# Mutating a minibinder against phosphoglycolate phosphatase

The target, phosphoglycolate phosphatase from Calditrichota: MTEKLKIELIIFDLDGTLAETRQDIADAANYMLAQLKLPTLPEATITSYVGNGIKKLIERCLPGSSESLREQGFNFFVEFYANHLADNTYLYPGVLNILKELRQLKMAVLSNKAQRFTEEIIHKLDIENYFKIVMGSNPHFPKKPAPDSINHIIETLDCSKQKTIIIGDTKNDIIAGKAANIHTCAVTYGFRSKEKLLKYNPDFMIDSIVELNDILVPSF

The starting binder, 88 residues long: SDELDELISELDEANDAELNELSEEIIEIYREVRQKRRDDDDFDDDDIEAQAEQIREIFKQLKNPEQKRIYLRQVLEDIKRMEEDDDD

Predicted complex (target, then binder):
Amino acid sequence: MTEKLKIELIIFDLDGTLAETRQDIADAANYMLAQLKLPTLPEATITSYVGNGIKKLIERCLPGSSESLREQGFNFFVEFYANHLADNTYLYPGVLNILKELRQLKMAVLSNKAQRFTEEIIHKLDIENYFKIVMGSNPHFPKKPAPDSINHIIETLDCSKQKTIIIGDTKNDIIAGKAANIHTCAVTYGFRSKEKLLKYNPDFMIDSIVELNDILVPSF
Amino acid sequence: SDELDELISELDEANDAELNELSEEIIEIYREVRQKRRDDDDFDDDDIEAQAEQIREIFKQLKNPEQKRIYLRQVLEDIKRMEEDDDD
């Protein structure tokens, strides 16, 4: 019998953790490439570039490009994505159920995706009311794997690090959580393989989001 | 960087056949520098190869030697930028 972890705050990544967003991101990247009259890329290639913010994604999709071309690409990407970000985006199985089950806990979203897109996806998926804080990429804090945003969320919500867990699908979530001295949980169903995630020694690894019921208990 | 400066000089004088050969040499240098200067452990050899192939595809779409020179020069400038960043 395994003792459950007493938690008061859960911090979720968005892409690859709460929601499957790969098709819409890939469509925006390939729209950008087509507008620039460049060859398109397979979805799997574009997906492997995701996780470090939109500007890094564009840079990776445009090797050997000038700063001017990357800025033009950014404008095309954002133009398309702003109007299409939810066309094929959906909650992973069990996400809505786990949000309802754990709603007595404080919950937050922390994403390297731009703030406005993070907010818009959460709104369009009709889950915004579960979260005390929805934080995307912004000018005030460095992106994950820096711990700064995690520390800010914990302080703002008046929670303890020992009762906080971050849930994510890439190394950035695990590294950020360890740097913030909170519990870390990797999901295997997202954008990165189990083998890549194991290298970063998450405290927990789950194959489905509903398994959080097996590892967490609310702490009052 | 001496090698990169020599390649830039060769671009200016190369005919179309020589530009095609230089493109493969420059792509190989791009691959090698990218492997050496990774900014993310998850950006693996498959990702670098995808970038190298994308450069090759872009080059093959170019219709005349001047466009080829301009593009290959930009690839070389990107390589130089990567070699100069964060040498620590």
């Amino acid at each position: 019998m395994t003792e459950k972890l007493k938690i008061e705050l859960i911090i979720f990544d968005l892409d690859g953790t709460l929601a499957e967003t790969r098709q819409d991101i890939a469509d925006a990247a390939n729209y950008m490439l087509a507008q620039l009259k460049l060859p398109t890329l397979p979805e799997a290639t574009i997906t492997s570039y995701v996780g470090n913010g939109i500007k890094k994604l564009i840079e990776r999709c445009l090797p050997g490009s000038s700063e001017s071309l990357r800025e033009q690409g950014f404008n095309f990407f954002v133009e398309f994505y702003a109007n299409h970000l939810a066309d094929n985006t959906y909650l992973y199985p069990g996400v809505l159920n786990i949000l309802k089950e754990l709603r007595q806990l404080k919950m937050a979203v922390l994403s390297n995706k731009a703030q406005r897109f993070t907010e818009e996806i959460i709104h369009k998926l009709d889950i915004e009311n579960y979260f005390k804080i929805v934080m995307g990429s912004n000018p005030h804090f460095p992106k994950k794997p820096a711990p700064d945003s995690i520390n800010h969320i914990i302080e703002t919500l008046d929670c303890s690090k020992q009762k906080t867990i971050i849930i994510g699908d890439t190394k950035n979530d695990i590294i950020a959580g360890k740097a913030a001295n909170i519990h870390t949980c990797a999901v295997t169903y997202g954008f990165r393989s189990k083998e890549k995630l194991l290298k970063y020694n998450p405290d927990f690894m789950i194959d489905s989001i509903v398994e959080l019921n097996d590892i967490l208990v609310p702490s009052f | 960087s001496d090698e990169l400066d020599e390649l830039i000089s060769e671009l200016d004088e190369a005919n179309d056949a020589e530009l095609n050969e230089l493109s493969e040499e420059i792509i190989e240098i791009y691959r090698e520098v990218r492997q050496k200067r990774r900014d993310d452990d998850d950006f693996d050899d498959d990702d670098i190869e995808a970038q190298a192939e994308q450069i090759r595809e872009i080059f093959k779409q170019l219709k005349n030697p001047e466009q080829k020179r301009i593009y290959l020069r930009q690839v070389l400038e990107d390589i130089k930028r990567m070699e100069e960043d964060d040498d620590d």

Every structure and outcome here is computed, so even a plausible binding effect remains unmeasured.

The target site offers positive charges (K171, R192, K196), a patch around helical residues S48, Y49 and R60, and loops bearing the nonpolar L38, P39, L41 and P63. The binder meets it with helices 2, 3 and 4 and the loop between helices 2 and 3. Mutations are always in the binder, and each mutant is compared with the incumbent, the best design so far.

## Q54T

Q: Q54, in helix 3, rests against target L41 and P63 and hydrogen-bonds to the target's C61 backbone. Does Q54T cost us any binding?

A: No, predicted binding holds, and the incumbent stays. Threonine keeps only the P63 contact, while binder Y71 gains a hydrogen bond to that proline's backbone, perhaps compensating.

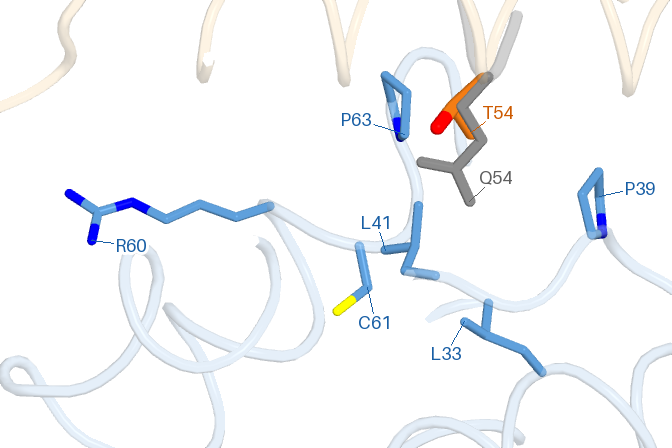
Q54T near target L41, C61 and P63, with the old side chain gray, the new one orange and target residues blue. These views use one predicted model apiece and draw its polar contacts as dashes; the discussion ignores those that don't recur across predictions.

## R81K

Q: R81, in helix 4, sits near a like charge, target R70. If I only have budget for improvements, does R81K qualify?

A: It doesn't; predicted binding is flat, so we keep arginine. Lysine finds no stable partner and is still positive, which may explain the indifference.

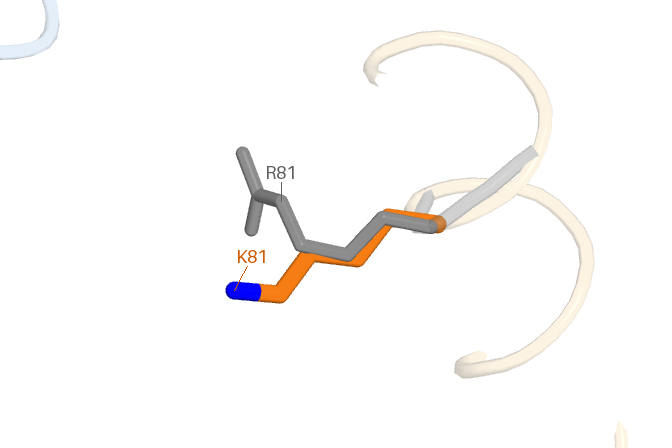
R81K, with the old binder overlaid on the new pose and no target residue close enough to draw.

## D40I and E57A

Q: D40, in helix 2, forms salt bridges with target R60 and K171. E57, in helix 3, leans on target P39. Is the effect of D40I with E57A positive, negative or null?

A: Positive, by prediction, and this mutant becomes the incumbent. A57 still touches P39. The backbones of I40 and binder D39 now hydrogen-bond to K171, D39 trades target K56 and R60 for K199, and binder Q51 gains a hydrogen bond to target Y49. Trimming a crowded acidic stretch may let it settle better, though neither mutation can be credited alone.

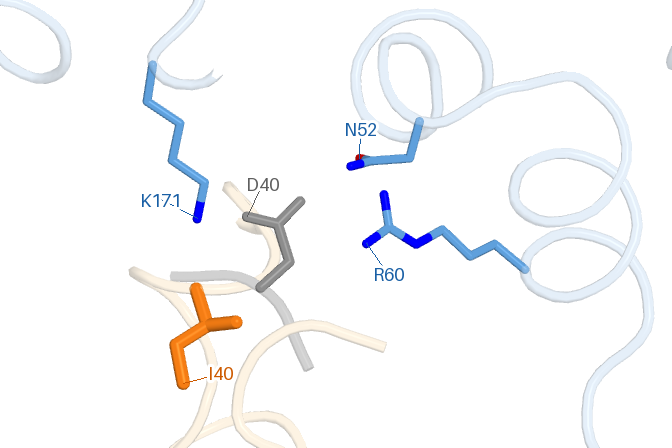
D40I beside target N52, R60 and K171.

## F43Q and Q74K

Q: The loop residue F43 lies against target Y49 and R60. Q74, in helix 4, touches target G64 and S66 and hydrogen-bonds to the G64 backbone. Excuse the basic question, but what do F43Q and Q74K do to affinity?

A: They reduce predicted affinity sharply, and both are dropped. No reliable bound arrangement emerges. Losing an aromatic face that suits tyrosine and arginine is a plausible cause, but the added lysine could also contribute.

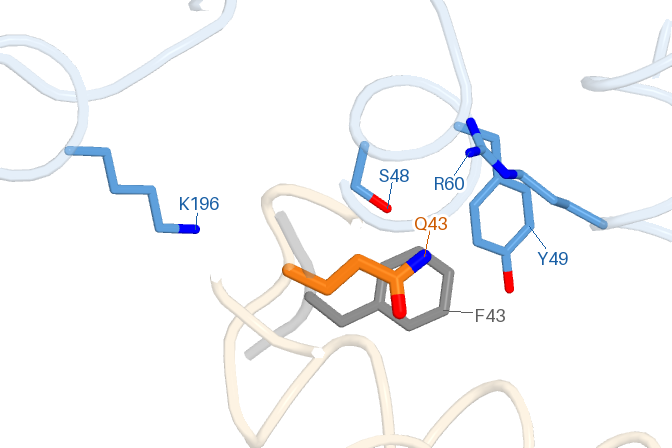
F43Q among target S48, Y49, R60 and K196.

## D47E and Q74N

Q: D47, in helix 3, hydrogen-bonds to target S48, and Q74 lies along target G64 and S66. Which binds more strongly, the D47E/Q74N mutant or the incumbent?

A: Neither; they look equivalent in the model, so the incumbent remains. E47 touches S48 without the hydrogen bond, N74 keeps the G64 interactions, and binder D44 gains a salt bridge with target K196. These small exchanges may balance.

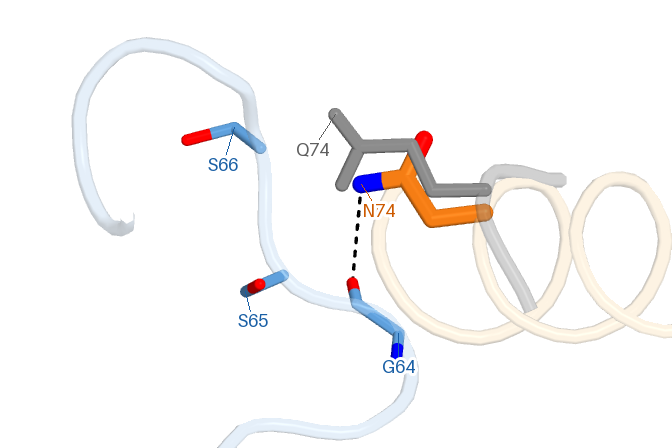
Q74N next to target G64, S65 and S66.

## F43W and Q74G

Q: Again F43 rests on target Y49 and R60, and Q74 on target G64 and S66. Should I expect F43W with Q74G to leave binding intact or change it?

A: Expect a change for the better; both mutations join the incumbent. Tryptophan keeps the Y49 and R60 packing and adds a hydrogen bond to the target's S48 backbone, which phenylalanine, lacking a ring NH, cannot donate. Binder D47 switches from S48 to target K196, Q54 gains hydrogen bonds to Y49 and the target's C61 backbone, and G74 only grazes G64. Tryptophan is the tempting explanation, but it is never tested alone.

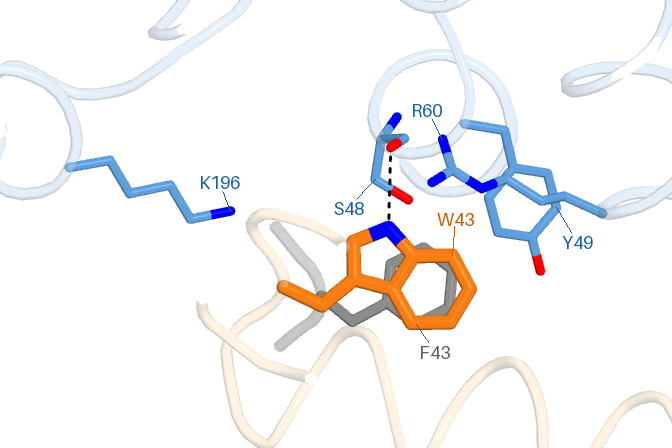
F43W among target S48, Y49, R60 and K196.

## Q61V

Q: Q61, in helix 3, touches target P39 and hydrogen-bonds to the target's K37 backbone. Is there a binding cost to Q61V?

A: No cost is predicted, but no gain either, so glutamine stays. Valine merely brushes target K37, L38 and P39. Binder A57 and I58 gain contacts with target P39 and P63 respectively, possibly covering the loss.

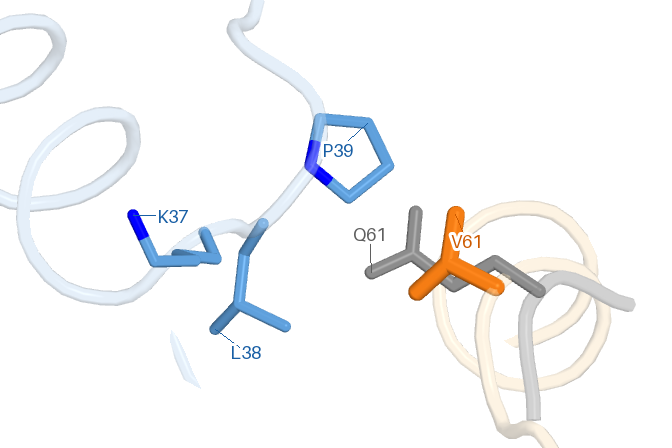
Q61V beside target K37, L38 and P39.

## D44N and Q51E

Q: The loop residue D44 grazes target K196. Q51, in helix 3, hydrogen-bonds to target Y49 and the R60 backbone. Do D44N and Q51E earn a place in an improvements-only budget?

A: They don't; predicted binding plunges, leaving no trustworthy pose. Glutamate lacks glutamine's amide NH₂, so it cannot donate to a backbone carbonyl. That may be the problem, although D44N also removes a charge near K196.

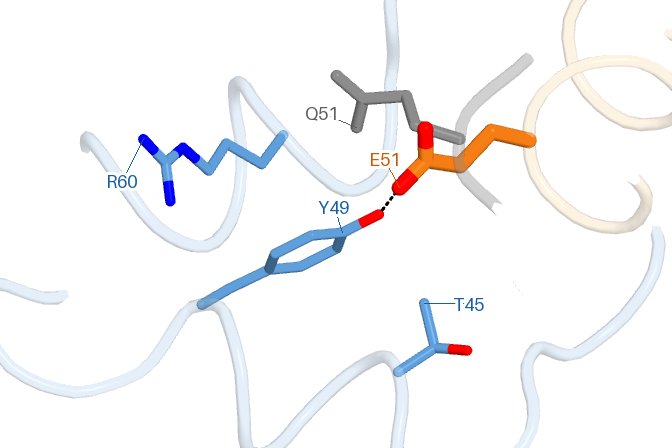
Q51E near target T45, Y49 and R60.

## A50H and R81D

Q: A50, in helix 3, scarcely reaches target T45, and R81 sits near target R70. Are A50H and R81D together positive, negative or null for affinity?

A: Strongly negative in the model, so neither is kept. H50 still only skims T45, and D81 forms no lasting contact, despite being opposite in charge to R70. The contacts don't explain so large a drop.

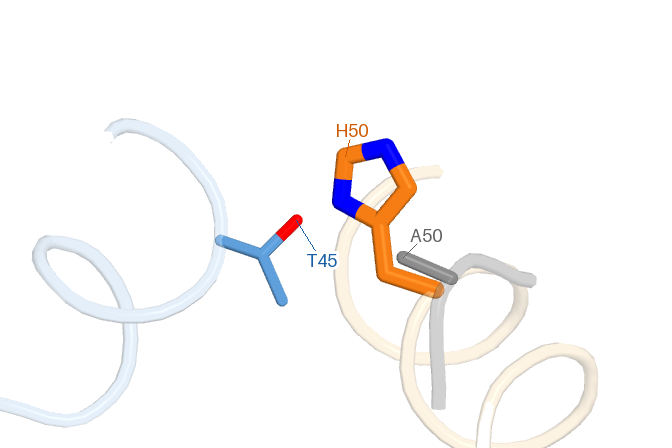
A50H beside target T45.

## E84A

Q: E84, in helix 4, has no consistent contact with the target. What does E84A do to affinity?

A: It leaves predicted affinity alone, and the incumbent stands. Alanine has no partner either, so this position probably contributes little.

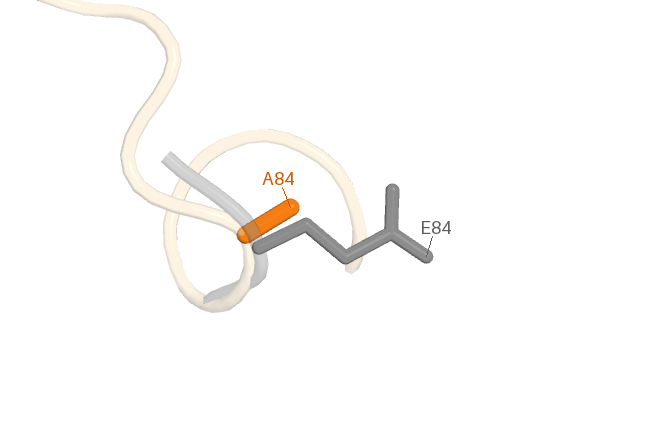
E84A, with no target residue close enough to draw.

## D41M and D44P

Q: D41, in helix 2, forms a salt bridge with target R60, and D44 lightly touches target K196. How does D41M with D44P rank against the incumbent?

A: The incumbent is predicted to bind far more strongly. The mutant shifts on the target: M41 just reaches K196, P44 has no stable partner, and binder residues 39 and 40 lose their backbone hydrogen bonds to target K171. New contacts, including binder R34 with target Y49, apparently can't compensate. The missing salt bridge, a loop stiffened by proline, or both could be responsible.

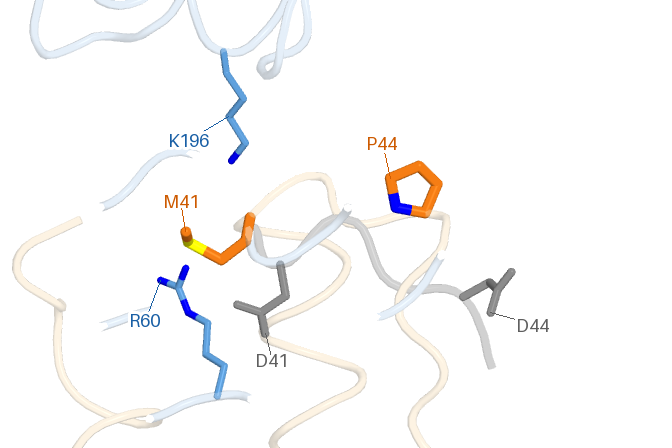
D41M and D44P near target R60 and K196, with the old binder overlaid on the new pose.

## E13G

Q: E13, in helix 1, makes no regular target contact. Will E13G leave binding intact or change it?

A: Expect it to stay intact; we keep the incumbent. Glycine also sits outside the interface, and its tendency to loosen helices has no evident effect here.

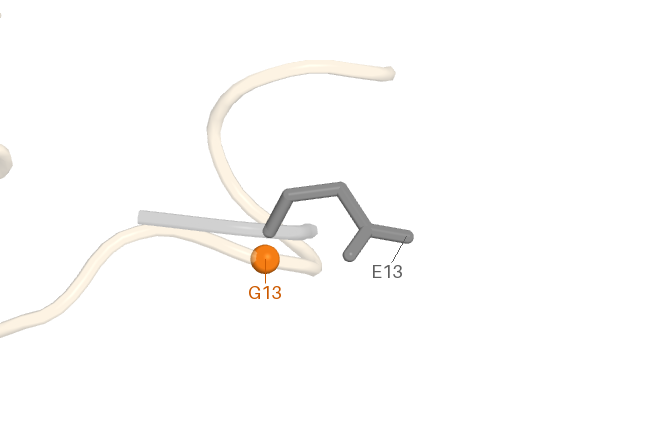
E13G, with no target residue near enough to show.

## Q51D and Q54N

Q: Q51 and Q54 both hydrogen-bond to target Y49, and respectively to the target's R60 and C61 backbones. Q54 also touches target L41 and P63. Do Q51D and Q54N cost us anything?

A: Yes, a great deal of predicted binding is lost, and the pair is discarded. The model finds no dependable pose. Both side chains get shorter, and position 51 again loses its donor. Since Q54T was tolerated in the starting design, suspicion leans toward Q51D, without proof.

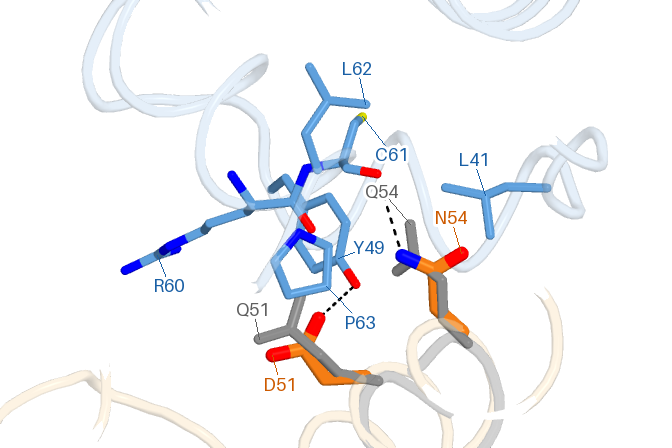
Q51D and Q54N near target L41, Y49, R60, C61, L62 and P63.

## D41E and A57S

Q: D41 pairs with target R60, while A57 just touches target P39. With budget only for stronger binders, do D41E and A57S qualify?

A: They don't; predicted binding goes down. E41 retains the salt bridge and S57 still brushes P39, so the contacts offer no clear cause. Extra side-chain flexibility at 41 or serine's weaker helix preference might matter.

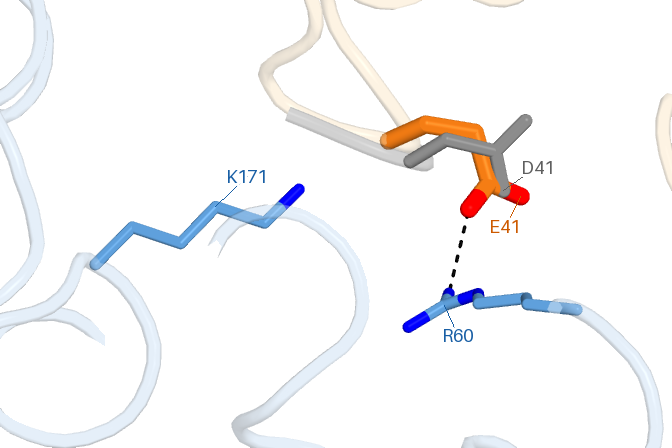
D41E beside target R60 and K171.

## I55V and Y71L

Q: I55, in helix 3, presses on target P63. Y71, in helix 4, covers target P63 and G64 and hydrogen-bonds to the P63 backbone. Is I55V with Y71L positive, negative or null?

A: Negative, as modelled, so the incumbent holds. V55 keeps its contact, but L71 hardly reaches the loop and has no hydroxyl for hydrogen bonding. Thinner coverage of this loop is a likely reason, though the two effects can't be separated.

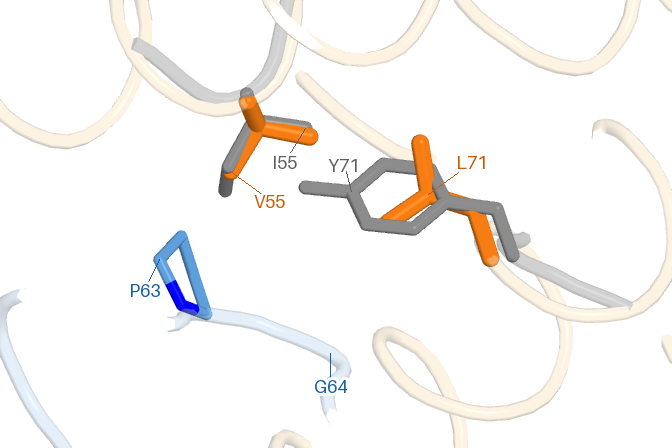
I55V and Y71L around target P63 and G64.

## N20S and D78E

Q: N20, in helix 2, has no stable target partner. D78, in helix 4, hydrogen-bonds to the target's G64 backbone and forms a salt bridge with target R70. What do N20S and D78E do to affinity?

A: They lower predicted affinity and are not carried forward. S20 stays out of contact, while E78 keeps the hydrogen bond but loses the salt bridge. Aspartate's shorter reach may fit better, though N20S could act through the fold.

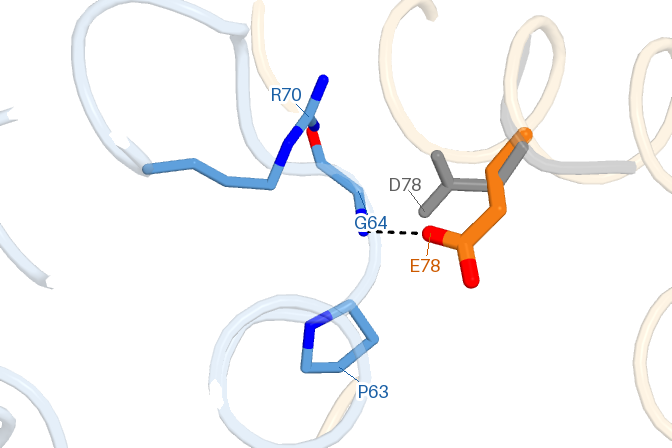
D78E near target P63, G64 and R70.

## A52L

Q: A52, in helix 3, makes no persistent contact with the target. Which binds more strongly, A52L or the incumbent?

A: The mutant appears stronger in the model and becomes the incumbent. Leucine has no direct target partner either, although binder A57 now sits more firmly on target P39. The contacts explain little; leucine may improve packing within the binder and so steady helix 3.

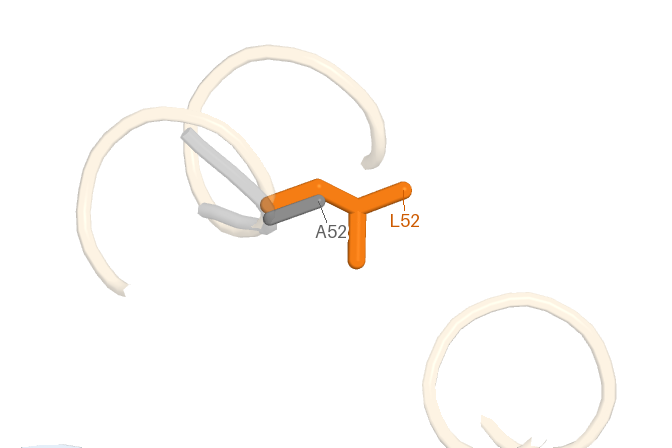
A52L, with no target residue close enough to draw.

## The final design

The best design carries D40I, F43W, A52L, E57A and Q74G: SDELDELISELDEANDAELNELSEEIIEIYREVRQKRRDIDDWDDDDIEAQLEQIRAIFKQLKNPEQKRIYLRGVLEDIKRMEEDDDD

It is predicted to bind far better than the starting binder, with a confidently modelled interface.

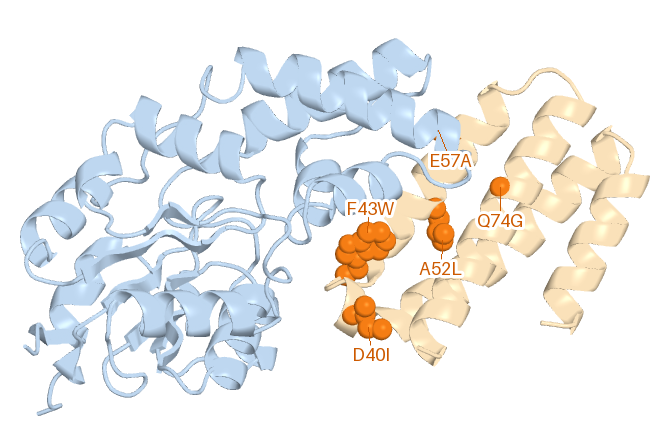
The final complex, with the target pale blue, the binder pale orange and side chains that differ from the start as orange spheres.

## What this target wants

The predictions favor an aromatic residue at binder position 43, with tryptophan in the best design, against target Y49 and R60. They favor glutamine at 51, able to hydrogen-bond to Y49 and the R60 backbone. Binder I55, I58 and Y71 cover the target's L38, P39 and P63, and leucine at 52 seems to help indirectly.

Acidic residues appear useful in particular places: binder D41, D42, D47 and D78 pair with target R60, R192, K196 and R70, respectively. Position 40 can be nonpolar, with its backbone engaging target K171. Binder positions 13, 54, 61, 81 and 84 each tolerate the single substitution tried.

The predictions argue against losing the ring at 43, putting an acid at 51, replacing D41 or D44, shrinking Y71, lengthening D78, or combining A50H with R81D. All these warnings come from paired mutations, so the blame on any one position remains an inference.